Student: The target is a BLUF domain-containing protein from Flavobacteriaceae: MTYTICYVSSASRELENNELENLFYEVQTNNDDADITGVLLYYYGNFLQVLEGEKDILLDLFESIKKDKRHKNIITIFNKQNEHRIFEGYKSGFSIVKTKSDLKNLKEYLNKTKDTTPFSTSVLGLLEPFLI

The starting design is a 68-residue minibinder: QKYYFYYFFGDPSIAKILFYLNTIEEFKAFLEIVENHLENIKDDEKKRKYWQKMKEAVKEAIKILESQ

Here is the predicted structure of the unmutated complex.
Amino acid sequence: MTYTICYVSSASRELENNELENLFYEVQTNNDDADITGVLLYYYGNFLQVLEGEKDILLDLFESIKKDKRHKNIITIFNKQNEHRIFEGYKSGFSIVKTKSDLKNLKEYLNKTKDTTPFSTSVLGLLEPFLI
Amino acid sequence: QKYYFYYFFGDPSIAKILFYLNTIEEFKAFLEIVENHLENIKDDEKKRKYWQKMKEAVKEAIKILESQ
């Protein structure tokens, strides 16, 4: 059993490249340290994030995410318990997705796993417009 | 949700997104996300056309919800 939170949001303003790299490093490092798997996608000025891990850790993290002024217009897509992690086999630890190659690899992974994790089809459908 | 029939027929990805939106505030937040995409799409007419259609669909959904 795992807990899953998925949300989309808008960047509040154009972030400088060093701000973005610091954000990505912070997110990846902190999530790996907390045994959180998943992805953070930043594309066309928007964030999409899937977090998988221990319920109380994720709920506390999400409250911090909602207060983060670097983004706005937060829409919660999933906030629920699942039987299996989606991204456990995608990459080692938590992944940042920011290039067209990253997007292609993610789409390929989700297509391969959609029959083994019923939740993967829902995630793929949400990501499809971003994965072109 | 029934709103997708007006603009979304033939666009399954748009339809799935709308199943996760429940409130006027969520649709308004998603509209801004769509507008960010449109502002950042370069020279890709197929993507721009797709996201323009998404924008119109979300606007229509907001209009319908506001009339209730």

Where do they meet?

Tutor: The target offers strand residues, including V8, Y43, N46, I75 and I77, loop residues such as Y44, N73 and I132, and a helical patch containing L126, P129 and F130. The binder engages these mainly through helices 2, 3 and 4. Every structure and every shift in binding we discuss is a prediction, not a measurement.

Student: In binder helix 3, A29 rests against target N73 and I75, while E32 forms a salt bridge with K72 and a hydrogen bond with N73. Is A29->S with E32->Y enhancing, neutral or detrimental for affinity?

Tutor: Neutral, by prediction, so the starting design remains the parent, our best so far. S29 keeps alanine's contacts, and Y32 lies against target S10, K72 and N73, hydrogen-bonding to K72. That may offset the lost salt bridge.

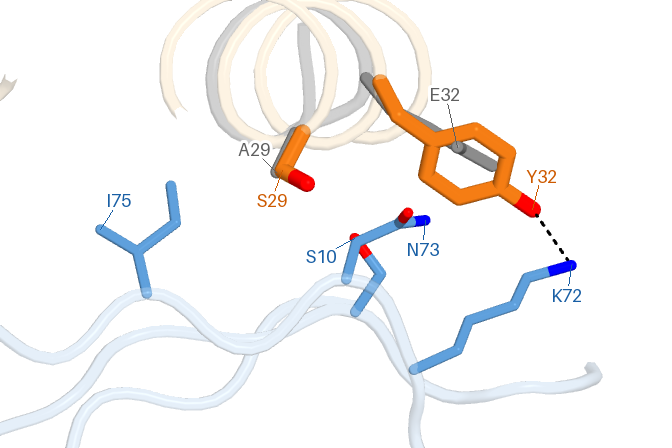
A29->S and E32->Y beside target S10, K72, N73 and I75, with old side chains gray, new ones orange and target residues blue. Throughout, dashed lines are the polar contacts of just the one model drawn; the text counts only contacts that most of the models share.

Student: How would A29->K with E32->D, at those same positions by target N73, alter engagement?

Tutor: It weakens predicted engagement. This candidate has no reliable modelled placement, so contacts cannot explain the result or single out either change.

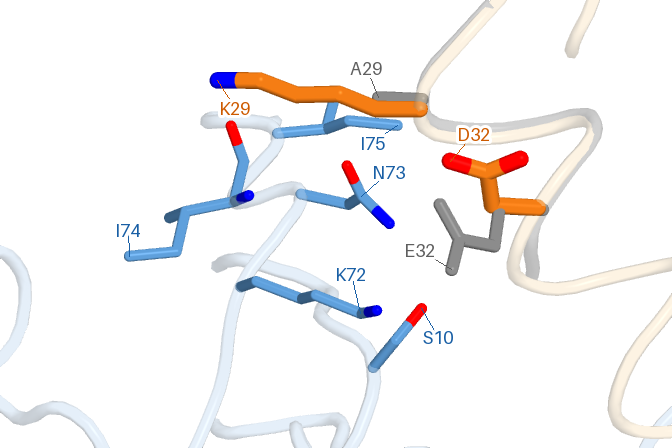
A29->K and E32->D, laid onto the parent's pose, near target S10, K72, N73, I74 and I75.

Student: Binder loop residue G10 has no lasting target contact. H37, in helix 3, touches target Y44, N46 and F130 and hydrogen-bonds to N46. G10->P with H37->T: keep or toss?

Tutor: Keep; predicted binding improves greatly, and this becomes the parent. T37 retains the N46 bond and nestles against target Y43 and Y44. Binder I17 now reaches target L126 and F130, and binder N36 bonds to the G45 backbone, though E32's salt bridge and I33's backbone bond to N46 go. The smaller threonine may let the helices settle closer. P10 makes no lasting contact but could stiffen its loop, so the credit cannot be divided.

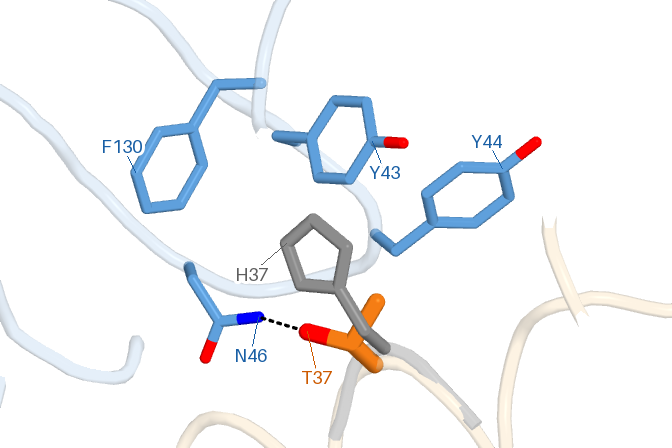
H37->T with target Y43, Y44, N46 and F130.

Student: In helix 3, E26 leans on target I75 and E32 hydrogen-bonds to N73. How would you classify E26->F with E32->S?

Tutor: Strongly detrimental to predicted affinity. F26 still meets I75, but S32 only grazes target S10 and N73. The binder shifts, and helix 2 loses contacts with target G125, F130 and I77. Serine may be too short to hold this edge, though phenylalanine could also drive the shift.

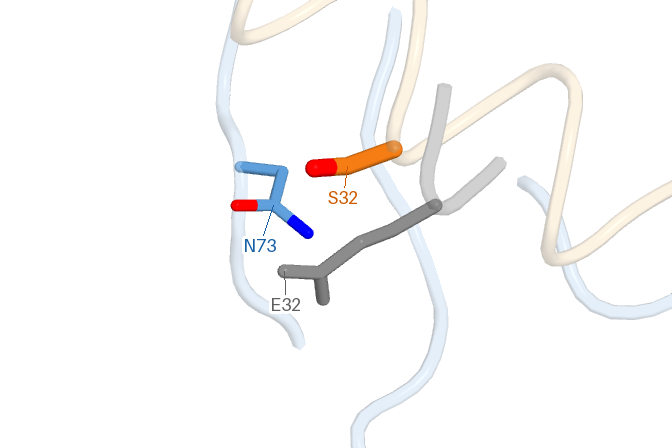
E32->S beside target N73.

Student: K16, in helix 2, touches target G125, and A29 sits on N73 and I75. What would K16->L with A29->Y do to engagement?

Tutor: It is expected to weaken it. L16 adds target L126 and Y29 keeps alanine's partners, but binder E32 no longer lies snugly against N73. The bulky ring may crowd that neighbor, or losing lysine's charge may matter.

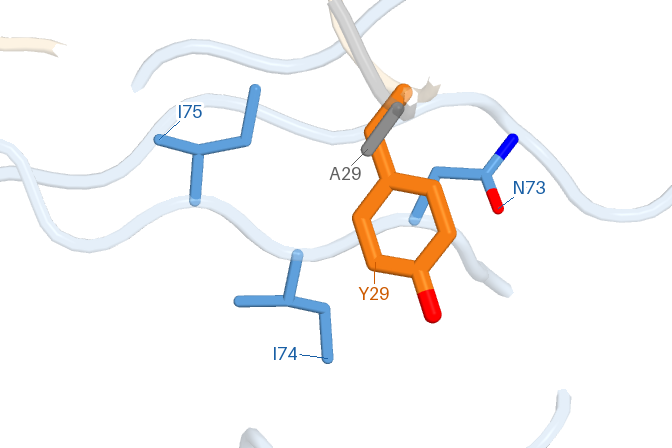
A29->Y with target N73, I74 and I75.

Student: I17, in helix 2, contacts target L126 and F130. K47, in helix 4, lies along target Y44 and I132, hydrogen-bonding to Y44 and the I132 backbone. Keep or toss I17->W with K47->Y?

Tutor: Toss; modelled binding worsens. W17 spreads across target V8, L48, I77, L126 and P129 but leaves F130. Y47 loses lysine's hydrogen bonds, and binder W51 loses its bond to target Y43. Tryptophan's broader contact may come at the expense of seating helix 4.

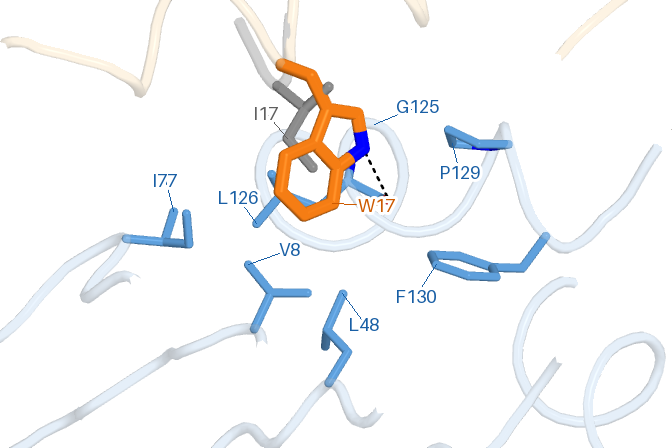
I17->W among target V8, L48, I77, G125, L126, P129 and F130.

Student: S13, in helix 2, skims target G125, E128 and P129, while F30, in helix 3, rests on I75. Does S13->F with F30->L enhance affinity, harm it or neither?

Tutor: It harms predicted affinity severely. F13 gains a hold on target L126 and P129, and L30 stays on I75, but binder I17, I33 and T37 lose target F130, N46 and Y43, respectively. Added bulk at 13 or reduced support at 30 could unseat the central contacts.

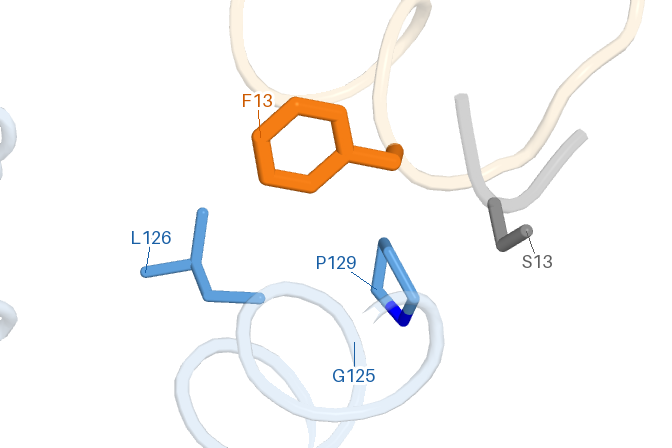
S13->F near target G125, L126 and P129, with the parent laid onto the new pose.

Student: Binder loop residue L21 just brushes target I75 and I77. How would L21->F affect engagement if paired with F30->V, also beside I75?

Tutor: Computed engagement weakens sharply. F21 sits against both isoleucines and V30 still touches I75, yet binder I17 slips from target L126 and F130 toward P129. Perhaps the ring at 30 supports the helix arrangement in a way valine cannot.

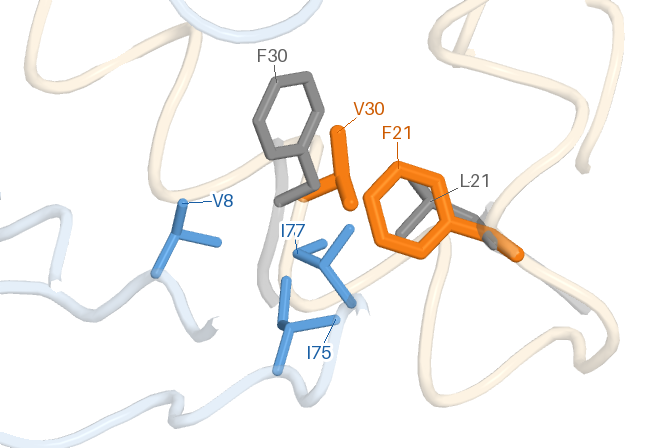
L21->F and F30->V with target V8, I75 and I77.

Student: Y20, in helix 2, lies on target I77, and binder loop residue I41 lies on Y44. Is Y20->V with I41->P one to keep?

Tutor: Toss it; predicted binding is much worse. V20 still reaches I77, but P41 has no stable contact, and helix 2 loses contacts with target G125 and L126. Binder E32 regains its salt bridge without rescuing the candidate. Valine probably fills less space, and proline may distort the loop.

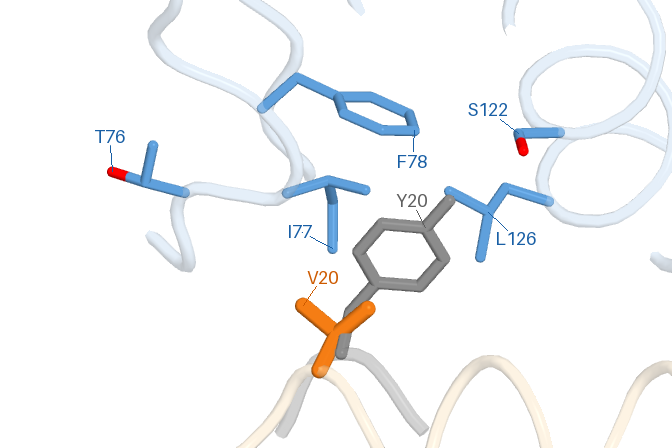
Y20->V near target T76, I77, F78, S122 and L126.

Student: With binder K16 against target G125 and I41 against Y44, how do you classify K16->P with I41->V?

Tutor: Highly detrimental in the prediction. Both keep their partners, but binder I17 loses target F130, T37 loses Y43, and K47 loses its bond to the I132 backbone. Proline lacks the backbone hydrogen a helix uses for bonding, so it may disturb helix 2, although the valine could contribute.

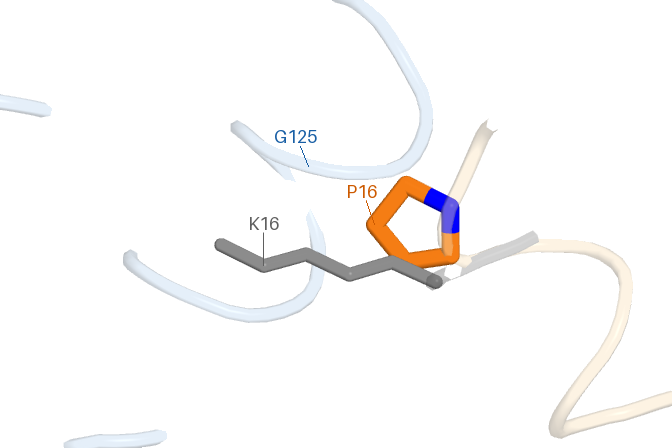
K16->P beside target G125.

Student: Again K16 touches target G125, and F30 touches I75. How would engagement respond to K16->R with F30->Y?

Tutor: It is predicted to weaken greatly. R16 forms a salt bridge with target E128 and Y30 remains on I75, but binder I17 leaves target F130, while T37 and W51 lose interactions with Y43. The new bridge may pull the binder askew, or the added hydroxyl may fit poorly.

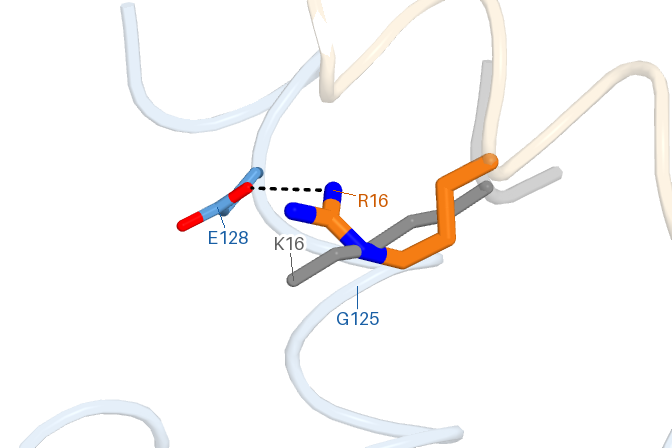
K16->R with target G125 and E128.

Student: E26 contacts target I75, while I33, midway along helix 3, fits against V8, S9 and N46. E26->I with I33->T: keep or toss?

Tutor: Toss; expected binding falls steeply. No dependable pose emerges, so the new contacts are unknown. One guess is that threonine puts a hydroxyl where the patch around target V8 prefers hydrocarbon.

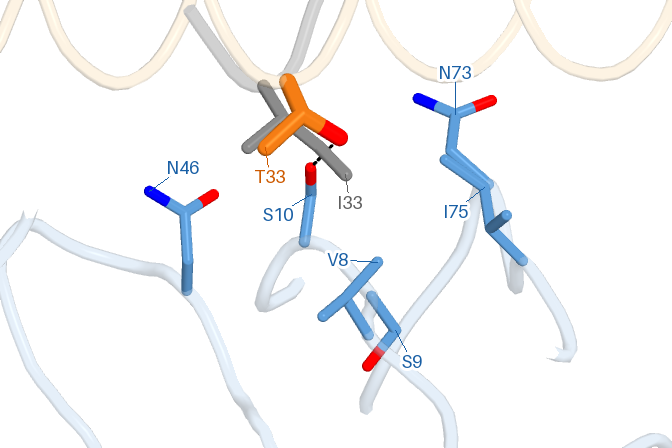
I33->T near target V8, S9, S10, N46, N73 and I75.

Student: Take binder E26 on target I75 again, and E32 bonded to N73. Is E26->R with E32->M enhancing, neutral or detrimental?

Tutor: Detrimental to computed affinity. R26 hardly reaches target I75 and T76, and M32 touches N73 without a hydrogen bond. Binder I17 also loses target F130. A looser hold along this edge may carry through to helix 2.

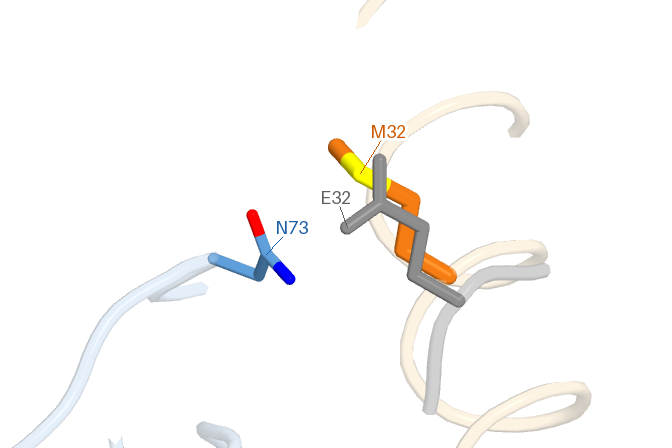
E32->M beside target N73.

Student: Binder I17 sits on target L126 and F130, and A29 on N73 and I75. How would I17->F with A29->K change engagement?

Tutor: It strengthens predicted engagement, and both changes pass into the parent. F17 covers target L126, P129 and F130, a nonpolar patch that plausibly suits a flat ring. K29 keeps alanine's contacts and adds a hydrogen bond to the target's I74 backbone. Neither change is isolated, but the earlier setback with A29->K evidently depends on E32->D or the different parent.

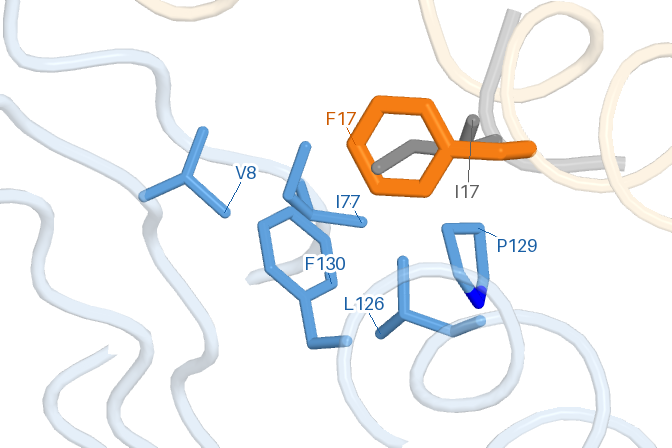
I17->F among target V8, I77, L126, P129 and F130.

Student: In helix 2, P12 has no consistent target contact, and Y20 now touches target I77 and L126. Keep or toss P12->K with Y20->F?

Tutor: Either; predicted binding is about the same, so the parent stands. K12 finds no regular partner, while F20 keeps both contacts and adds target S122. The ring seems to matter more than its hydroxyl.

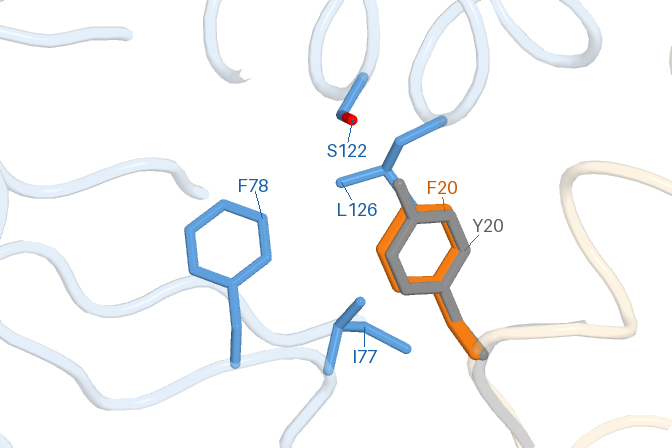
Y20->F with target I77, F78, S122 and L126.

Student: Y20 rests on target I77 and L126, while K47 touches Y44 and I132 and bonds to Y44. Which class fits Y20->F with K47->A?

Tutor: Neutral for modelled affinity, leaving the parent in place. F20 preserves the ring's contacts, while A47 scarcely reaches the target. Binder D44 now hydrogen-bonds to target Y44 and forms a salt bridge with target K100, which may compensate.

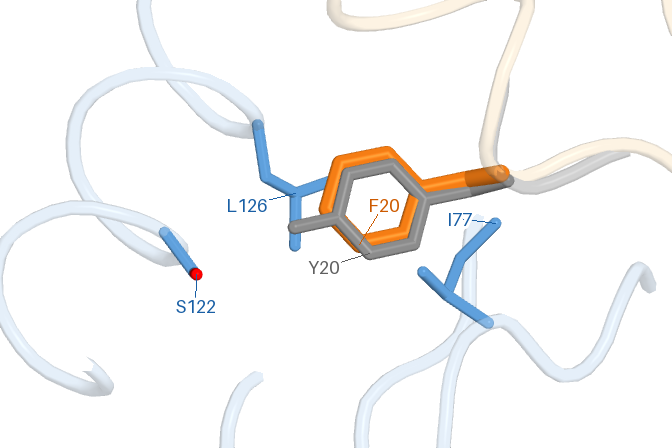
Y20->F with target I77, S122 and L126.

Student: F17 covers target L126, P129 and F130, and K47 meets Y44 and I132. What happens to engagement with F17->K and K47->R?

Tutor: It weakens in the prediction. K17 leaves that patch for target G125 and a salt bridge with E128. R47 adds bonds to the target backbone at F130 and I132 but approaches the like charge of K100. Lost hydrophobic contact and repulsion probably outweigh the new polar interactions.

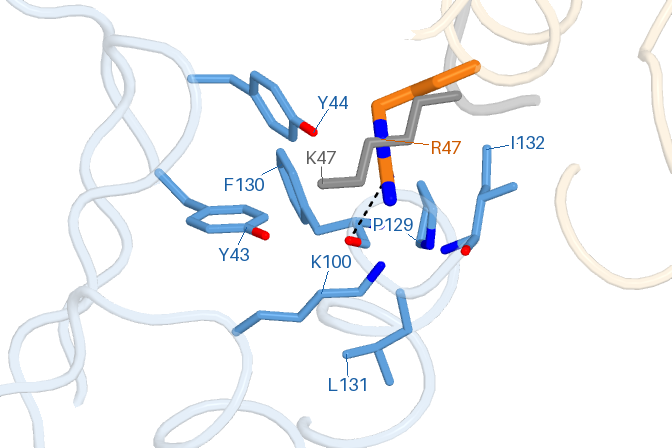
K47->R among target Y43, Y44, K100, P129, F130, L131 and I132.

Student: E26 touches target I75, and K29 lies along N73 and I75, bonding to the I74 backbone. E26->M with K29->H: keep or toss?

Tutor: Toss; computed binding worsens. Both replacements preserve those contacts, so the local picture explains little. Elsewhere, binder E32 loses its bond to target N73, F17 loses P129 and T37 loses Y43, suggesting a poorer overall fit despite some new helix 2 contacts.

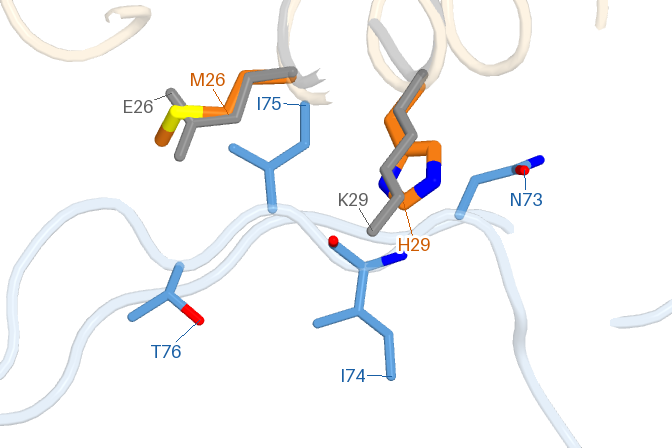
E26->M and K29->H with target N73, I74, I75 and T76.

Student: Which design comes out best overall?

Tutor: The one carrying G10->P, I17->F, A29->K and H37->T, which has a confidently modelled interface and is predicted to bind far better than the start: QKYYFYYFFPDPSIAKFLFYLNTIEEFKKFLEIVENTLENIKDDEKKRKYWQKMKEAVKEAIKILESQ

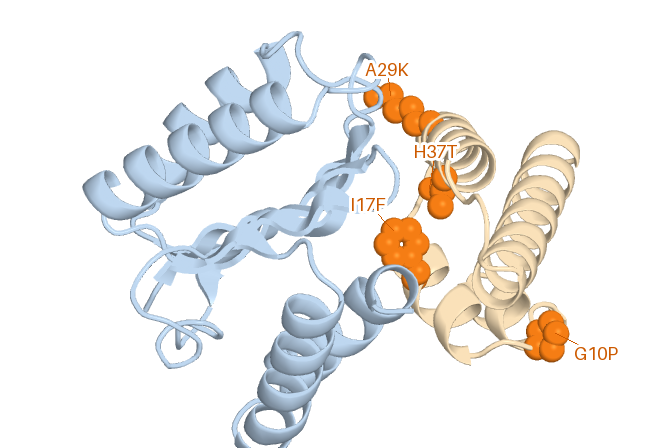
The whole final complex, with the target pale blue, the binder pale orange and side chains that differ from the start as orange spheres.

Student: So what does this target want from a binder?

Tutor: The predictions favor hydrophobic contact framed by hydrogen bonds. On helix 2, that means phenylalanine at 17 over target L126, P129 and F130, and tyrosine or phenylalanine at 20 against I77 and L126.

On helix 3, they favor F30 on target I75, nonpolar I33 by V8, and small, polar T37 beside Y43, Y44 and N46, accompanied by proline at binder position 10. Binder K29, E32, N36 and N40 supply hydrogen bonds around target N73 and N46. Further along, binder I41 rests on target Y44, and Y50, W51 and M54 gather around P129, while K47 appears replaceable by alanine.

They disfavor candidates with proline at 16, lysine or tryptophan at 17, threonine at 33, shortened residues at 20 or 32, or replacements for E26 or F30, though each warning rests on paired changes. Above all, an extra contact or salt bridge is not expected to pay when the binder loosens its hold on target Y43 and F130.